Side-chain replacements in a minibinder against an NAD(P)-binding protein

The target is an NAD(P)-binding protein from Leotiomycetes incertae sedis.

Target sequence: MASYLITGSSRGIGLEVTKLLASSSDVGVVFATSRSLSQALQDVIASSGGRVHFVPLEVTKEDSIAVAVREVTEKLGAGNGLDVLINNAGIQIQDSLSDMHALAESFEVNVAAVQKVSSAFLPLLFLGVQKKLVTIGTDLGSITNAERYAAIAPFPSYKITKAAVNMLMKQFALELGPKGFTVFPINPGWLKTDMGGPYAYLEPIVGAKQIIEIIQKSNTADNGSFRSLYVDGHEFYDGKNLPW

Starting binder sequence: GVHIAEAAVQGLVFDPNFDLDGLLDSLLNAEADKFGLTPRERREFVDFGRTMLRHVFRELVEDFKANQDPNDAANRAQLQQRLEGAFHAFFYNT

Structure prediction before any mutation:
């Protein structure tokens, strides 16, 4: 049915989203991409009935991106496009305002790579039916909510890059919305992953289910929104859009 | 880091009426004191933290009660460390 590509799919939320897409009747093919194929991703591919394909992709390397575009194009076949692109690859490096040593590297991965990957896959997305360009963001990148997070994740390079990618998604939304695209970042919540740690609020499967539901139910009315999860019984995850 | 008193751990485990929200408010306000927040900003920080950590602390205490002897002081000390770890992770692993 729909074709998906996910960056950073070998672990964390990207892996969990890949697993759920592999078992969805609404999904025809998933291009699971990462620098290297983890055992966990190999297991998902093996049980997918041929629906999940691994495509090597180092998101910061233009040659790797070009190879990945060619591989996906060939697998889709002539005249077929990509329906959904999920930019999930990212890094969180701890630093401080007095020593923002991580800013350049974090910007390269969390912002520049998102632009490069999205632009490179855009011709395939134009051939697709759904025309969805999605990025895993965070409420930590909200300028409006910055005081709420004054003591939380005190890693200014990370927060700056997540605010920057919000603006990047808005720029894509403004240009592509008139062409039928739905473009938005999603706050994935505080998940029990390597990035979120063992004490995080949500199990990864809960976050992944919500991310997929938000994407599948989205339409052009959602273009340029900062999306967030709904989790029944949780007052913070109320499904309302976040402020920029 | 943060310290959660042994009496609070005992209250979480043994007192069904223990004020978890009050504990979390106290801990979060102590953290907020380190910043120059307006009263509105402090309220938003504390409300957000209480909401997120309430569910985490309840889950940890319920898991403890289901799997550990609650009358064993060493087991309660381990729960204390897990609660302190979760509070710290809220600030550094989100």
């Amino acid at each position: 049915m729909a074709s998906y590509l996910i960056t950073g799919s070998s672990r964390g939320i990207g892996l969990e989203v890949t697993k759920l897409l592999a078992s969805s009747s609404d999904v025809g093919v998933v291009f699971a991409t990462s620098r290297s194929l983890s055992q966990a991703l190999q297991d998902v591919i093996a049980s997918s009935g041929g629906r999940v394909h691994f495509v090597p992709l180092e998101v910061t390397k233009e040659d790797s991106i070009a190879v990945a575009v060619r591989e996906v194009t060939e697998k889709l076949g002539a005249g077929n496009g990509l329906d959904v692109l999920i930019n999930n690859a990212g890094i969180q490096i701890q630093d401080s305002l007095s020593d923002m040593h991580a800013l350049a590297e974090s910007f390269e991965v969390n912002v520049a790579a998102v632009q490069k990957v999205s632009s490179a896959f855009l011709p395939l997305l134009f051939l697709g039916v759904q025309k969805k360009l999605v990025t895993i963001g965070t409420d930590l990148g909200s300028i409006t909510n910055a005081e709420r997070y004054a003591a939380i994740a005190p890693f200014p390079s990370y927060k700056i890059t997540k605010a920057a990618v919000n603006m990047l998604m808005k720029q894509f939304a403004l240009e592509l919305g008139p062409k039928g695209f739905t473009v938005f970042p999603i706050n994935p919540g505080w998940l029990k992953t390597d990035m979120g740690g063992p004490y995080a609020y949500l199990e990864p499967i809960v976050g992944a289910k919500q991310i997929i539901e938000i994407i599948q139910k989205s339409n052009t009315a959602d273009n340029g929104s900062f999306r967030s999860l709904y989790v029944d019984g949780h007052e913070f995850y109320d499904g309302k859009n976040l402020p920029w | 880091g943060v310290h959660i008193a042994e009496a609070a751990v005992q209250g979480l485990v043994f007192d069904p009426n223990f004020d978890l929200d009050g504990l979390l408010d106290s801990l979060l306000n102590a953290e907020a004191d380190k910043f120059g927040l307006t009263p509105r900003e402090r309220r938003e920080f504390v409300d957000f933290g209480r909401t997120m950590l309430r569910h985490v602390f309840r889950e940890l205490v319920e898991d403890f009660k289901a799997n550990q002897d609650p009358n064993d002081a060493a087991n309660r000390a381990q729960l204390q460390q897990r609660l302190e770890g979760a509070f710290h992770a809220f600030f550094y692993n989100t």

All structures and binding outcomes here are computed predictions, untested by experiment.

The first step applies p.Glu41Gln to helix 3 of the binder, where Glu41 lies against the like-charged target Glu147. The variant ranks level with the starting design, which remains the baseline. Gln41 keeps the contact without the charge, suggesting that repulsion between the two acids costs little.

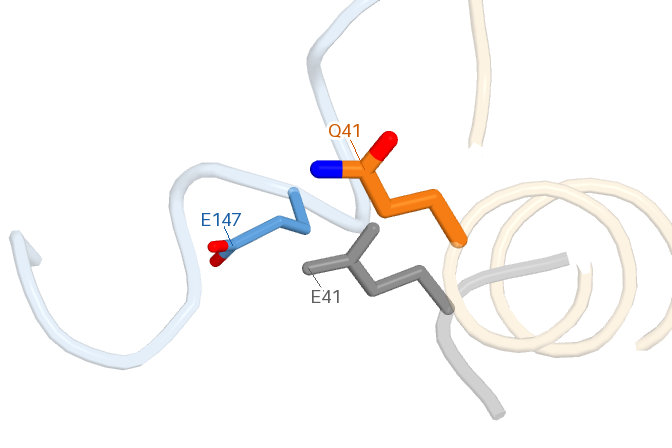
Binder p.Glu41Gln beside target Glu147, with the old side chain in gray, the new one in orange and target residues in blue. Dashes in these pictures mark polar contacts in a single prediction; the discussion ignores those that don't recur across predictions.

At the same position, p.Glu41Arg exchanges the acid next to target Glu147 for a base. Predicted affinity falls, and Glu41 stays. A salt bridge might be expected, but the model cannot place Arg41 reliably, so the cause is uncertain.

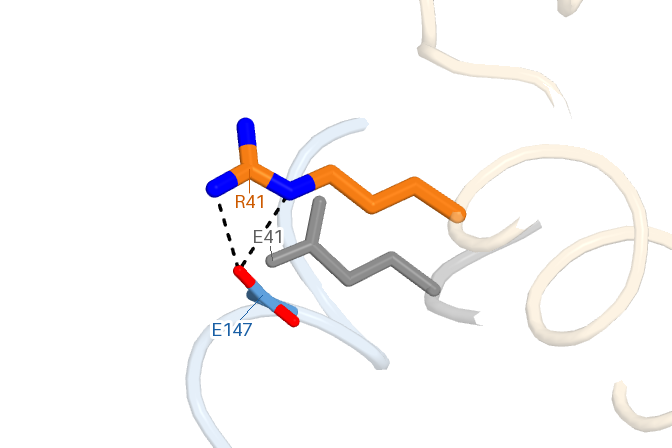
Binder p.Glu41Arg beside target Glu147.

In binder helix 4, p.Ala89Asp replaces a methyl side chain resting on target Tyr199. The variant comes out ahead in the prediction and becomes the baseline. Asp89 grazes target Trp190 and the loop from Gly196 to Tyr199, while binder Glu44 gains contact with target Glu147 and binder Asn93 with target Gly197. A polar group may suit the accessible backbone of this glycine-rich loop, although such light contacts leave the reason open.

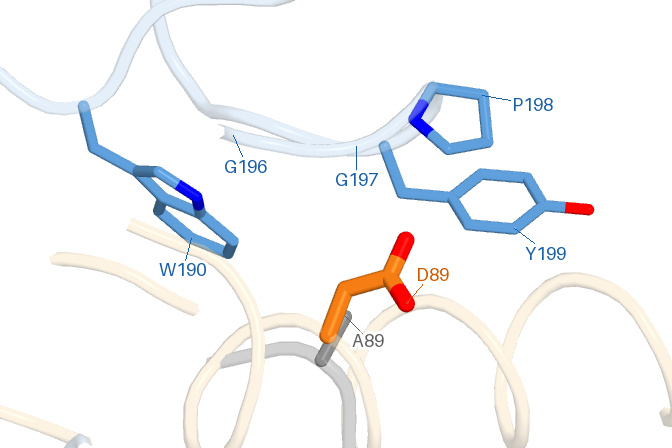
Binder p.Ala89Asp with target Trp190 and Gly196 through Tyr199.

Binder Arg40, in helix 3, leans on target Glu147 and forms a salt bridge with it. With p.Arg40Lys, predicted affinity is essentially unchanged, and the baseline stands. Lys40 preserves the bridge, so either base appears adequate, even though packing is reduced and binder Glu44 now lies near the charge of target Glu147.

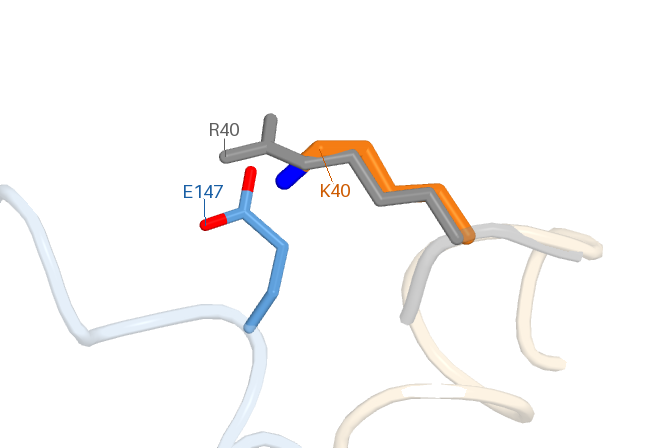
Binder p.Arg40Lys beside target Glu147.

The replacement p.Phe45Tyr adds a hydroxyl to a helix 3 ring that covers target Ala151 and Ile152. The two designs rank about equally, and Phe45 is retained. Tyr45 covers the same pair, and binder Asp89 settles against target Trp190 and Gly197. The shared six-membered ring probably supplies what this nonpolar patch needs.

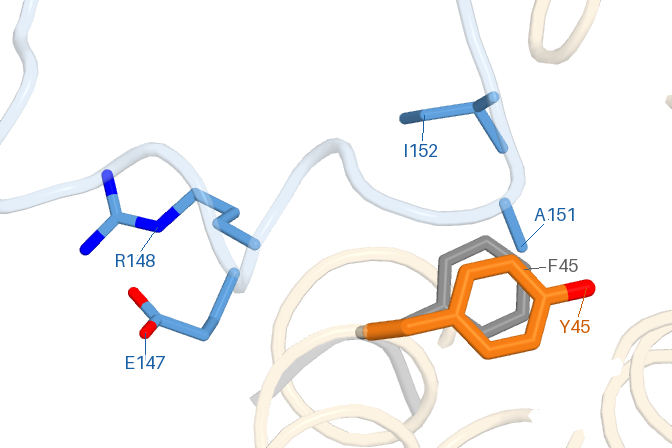
Binder p.Phe45Tyr with target Glu147, Arg148, Ala151 and Ile152.

One turn along, p.Phe48Trp enlarges a binder ring seated among target Arg148, Tyr149, Ile152 and Phe236. This variant scores below the baseline and is set aside. Trp48 meets the same residues, so the difference may lie in how well its shape fits between them.

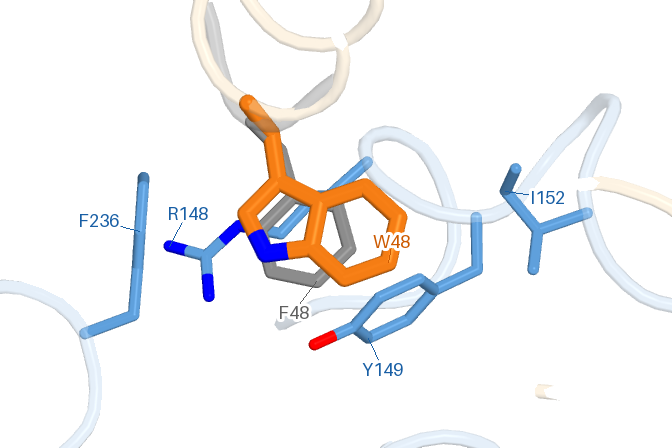
Binder p.Phe48Trp among target Arg148, Tyr149, Ile152 and Phe236.

In binder helix 2, p.Phe35Val shortens a side chain that touches target Ala151. The ranking hardly moves, and the baseline is kept. Val35 only just reaches that alanine, and binder Met52 loses contact with target Tyr201. The ring at position 35 seems dispensable.

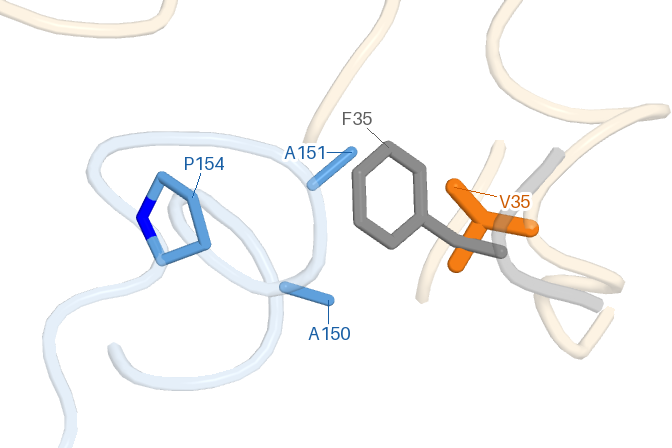
Binder p.Phe35Val with target Ala150, Ala151 and Pro154.

With p.Phe48Gln, a polar amide replaces the binder ring held by target Arg148, Tyr149, Ile152 and Phe236. The variant is less likely to bind, by the model, and is dropped. No dependable placement emerges for Gln48, but a flexible amide is plausibly a poor substitute for phenylalanine in this largely nonpolar site.

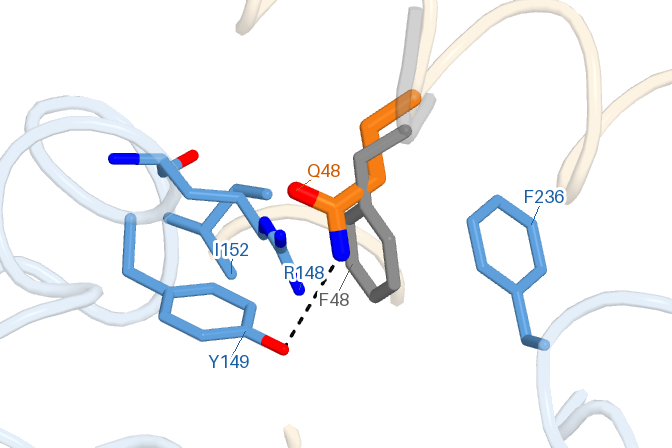
Binder p.Phe48Gln among target Arg148, Tyr149, Ile152 and Phe236.

The next step, p.Phe91Leu, alters a helix 4 residue that contacts target Ala151 and shares a backbone-to-backbone hydrogen bond with target Ala153. Predicted affinity rises, and Leu91 is carried forward. The hydrogen bond survives while the Ala151 contact disappears, and target Gly197 now meets binder Asp89 instead of Asn93. The smaller side chain may let this end of the helix sit more comfortably.

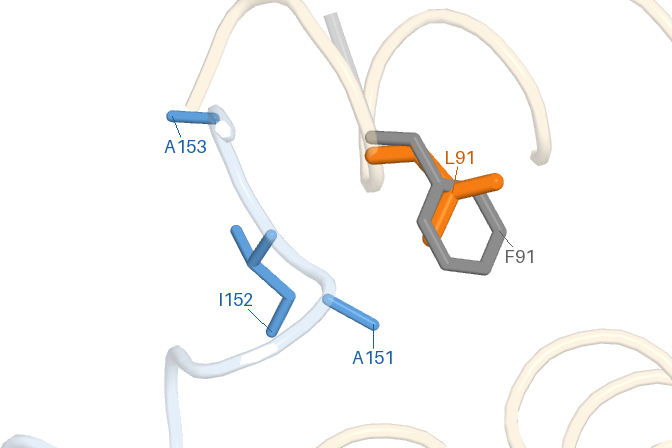
Binder p.Phe91Leu with target Ala151, Ile152 and Ala153.

Also in helix 4, p.Arg82Asp reverses the charge of a binder residue lying against target Tyr199. The design ranks better and becomes the baseline. Asp82 keeps that contact and adds a hydrogen bond to the tyrosine. This bond, made by a short side chain with little flexibility to lose, is a likely source of the gain.

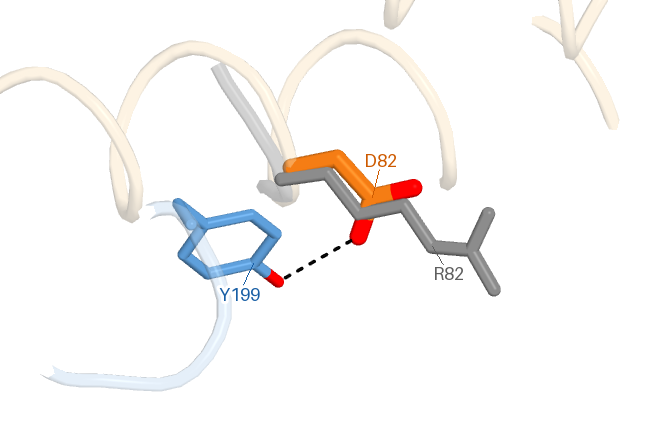
Binder p.Arg82Asp beside target Tyr199.

Binder Met52 extends from helix 3 to target Tyr201, Phe236 and Tyr237, and p.Met52Ser makes it small and polar. Predicted affinity falls sharply, so Met52 stays. Ser52 has no consistent partner, and binder Phe35, Glu41 and Glu44 lose their packing with target Pro154, Ala150 and Glu147, respectively. Serine probably leaves a gap in the aromatic cluster that unsettles the wider interface.

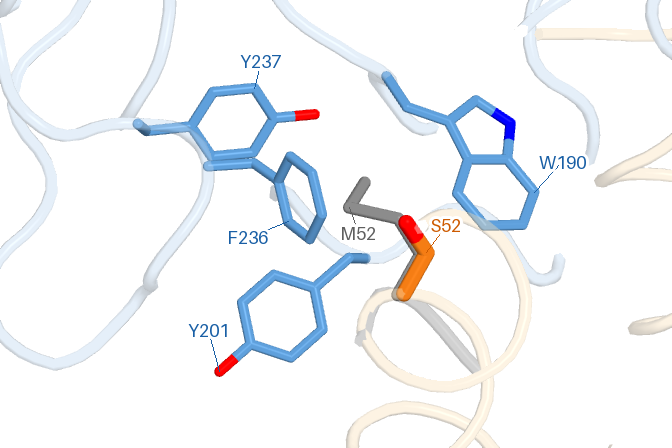
Binder p.Met52Ser with target Trp190, Tyr201, Phe236 and Tyr237.

The replacement p.Phe35Gln returns to helix 2, where the binder ring now touches target Ala151 and Pro154. The variant scores above the baseline and takes its place. Gln35 keeps only the Ala151 contact, and binder Leu37, in the adjoining loop, moves onto the same alanine. Because valine removes the ring without benefit, the gain may reflect glutamine's reach or polarity, or the added leucine contact.

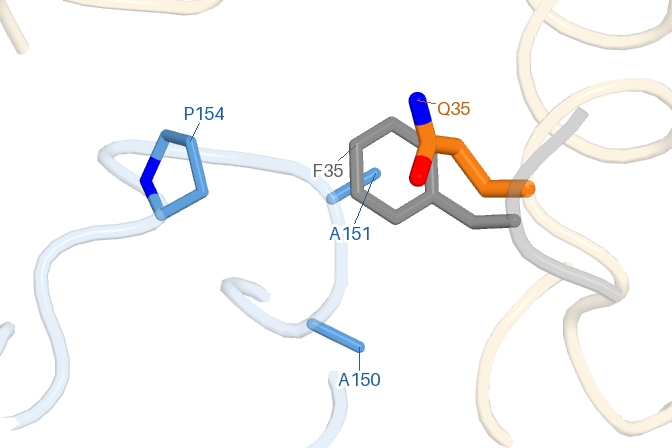
Binder p.Phe35Gln with target Ala150, Ala151 and Pro154.

In p.Phe45Trp, a double ring replaces the binder's single ring over target Ala151 and Ile152. The design comes out far behind in the prediction and is discarded. Trp45 still touches both, but binder Leu37 shifts from target Ala151 to Ala150, and binder Gln35 hydrogen-bonds to the backbone of target Ala151. The extra bulk may distort a close fit around this loop.

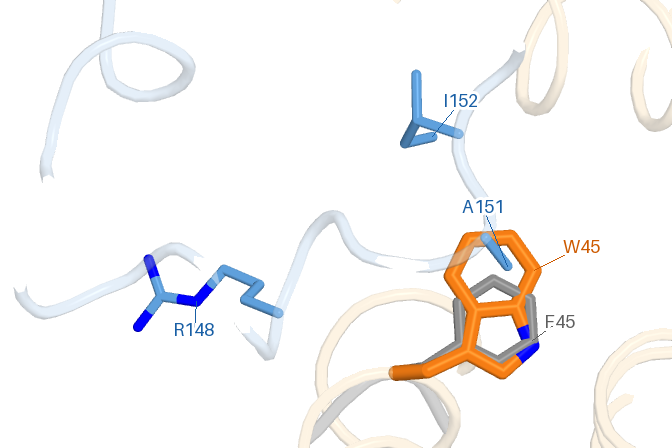
Binder p.Phe45Trp with target Arg148, Ala151 and Ile152.

The step p.Thr51Asn changes a helix 3 residue that rests against target Glu235. It ranks worse, leaving Thr51 in place. Asn51 hydrogen-bonds to that glutamate and touches target Phe236, while binder Met52 leaves Phe236 for target Trp190 and His234. Disturbing the methionine may cost more than the hydrogen bond returns.

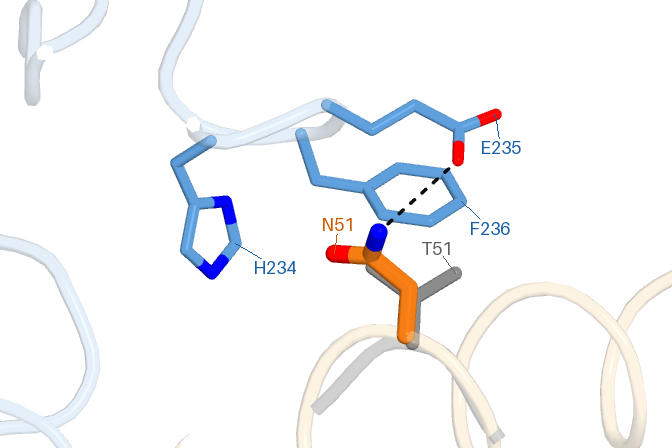
Binder p.Thr51Asn with target His234, Glu235 and Phe236.

Binder Glu44, in helix 3, lies against target Glu147 and Arg148, and p.Glu44Gln neutralizes it. Predicted affinity holds roughly steady, and the baseline is unchanged. Gln44 retains both contacts and adds a hydrogen bond to the backbone of target Arg148. With an acid and a base both nearby, the effects of losing the charge may cancel.

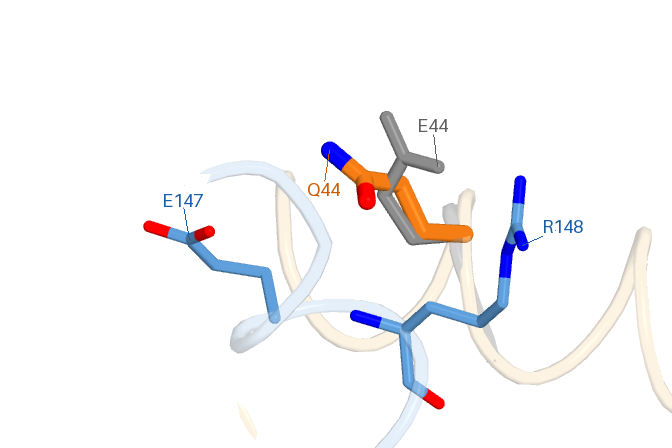
Binder p.Glu44Gln with target Glu147 and Arg148.

With p.Phe45Ile, a branched aliphatic side chain replaces the binder ring on target Ala151 and Ile152. The variant scores far below the baseline and is not kept. Ile45 reaches both residues, binder Glu44 gains a salt bridge to target Arg148, and binder Met52 meets target Trp190, so the contacts do not explain the loss. Taken with tyrosine and tryptophan, the result suggests a need for a flat ring of phenylalanine's size.

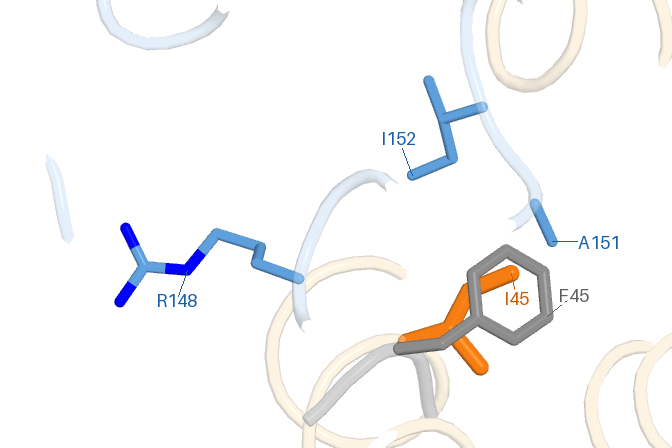
Binder p.Phe45Ile with target Arg148, Ala151 and Ile152.

The replacement p.Glu41Lys puts a positive charge where binder Glu41 now touches target Glu147 and Ala150. By the model, this design is less likely to bind, and Glu41 remains. Lys41 merely brushes Ala150 and forms no salt bridge. Binder Glu44 loses target Arg148, although binder Gln35 gains a hydrogen bond to the backbone of target Ala151. As with arginine, a long basic side chain seems to fit poorly despite the nearby acid.

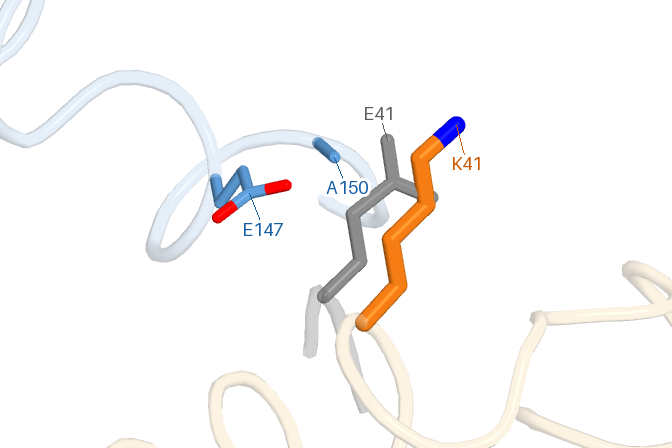
Binder p.Glu41Lys with target Glu147 and Ala150.

Further along helix 3, p.Leu60Ile moves the branch point of a binder side chain touching target Tyr199. The prediction is a near tie, and Leu60 is retained. Ile60 makes the same contact, which suggests that either shape serves.

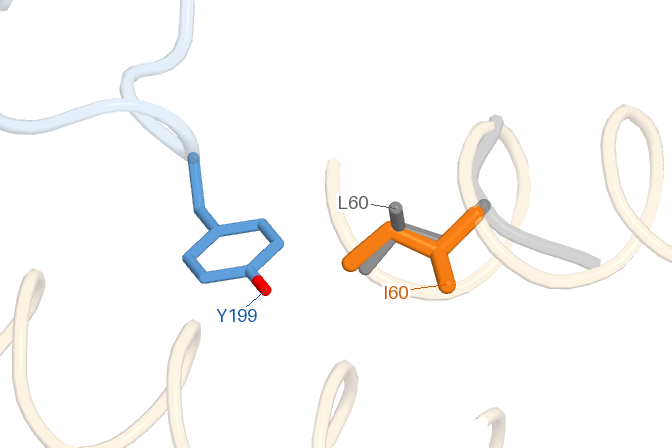
Binder p.Leu60Ile beside target Tyr199.

The best design overall carries p.Phe35Gln/p.Arg82Asp/p.Ala89Asp/p.Phe91Leu. It ranks far better than the start, and its interface is predicted with confidence.

Final binder sequence: GVHIAEAAVQGLVFDPNFDLDGLLDSLLNAEADKQGLTPRERREFVDFGRTMLRHVFRELVEDFKANQDPNDAANRAQLQQDLEGAFHDFLYNT

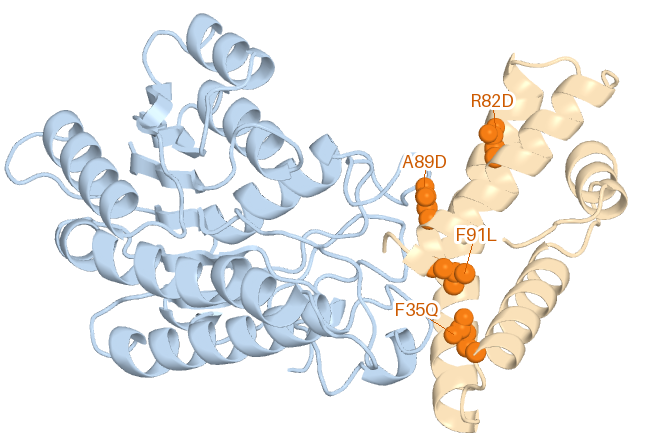
The whole final complex, with the target in pale blue, the binder in pale orange and the side chains that differ from the start as orange spheres.

Against this target, the predictions favor a closely fitted nonpolar core on binder helix 3. Position 45 needs phenylalanine or tyrosine over target Ala151 and Ile152, position 48 does best with phenylalanine between target Tyr149, Ile152 and Phe236, and position 52 with a methionine long enough to reach the target's aromatic cluster. Around this core, the model prefers aspartates at binder positions 82 and 89 near target Tyr199, leucine at 91 with its backbone bond to target Ala153 intact, and glutamine at 35.

Conservative replacements at binder positions 40, 41, 44 and 60 make little predicted difference. The predictions weigh most heavily against tryptophan or isoleucine at 45 and serine at 52, and also disfavor tryptophan or glutamine at 48, asparagine at 51, and arginine or lysine at 41. An added hydrogen bond or salt bridge does not appear to compensate for a poorer fit in the core.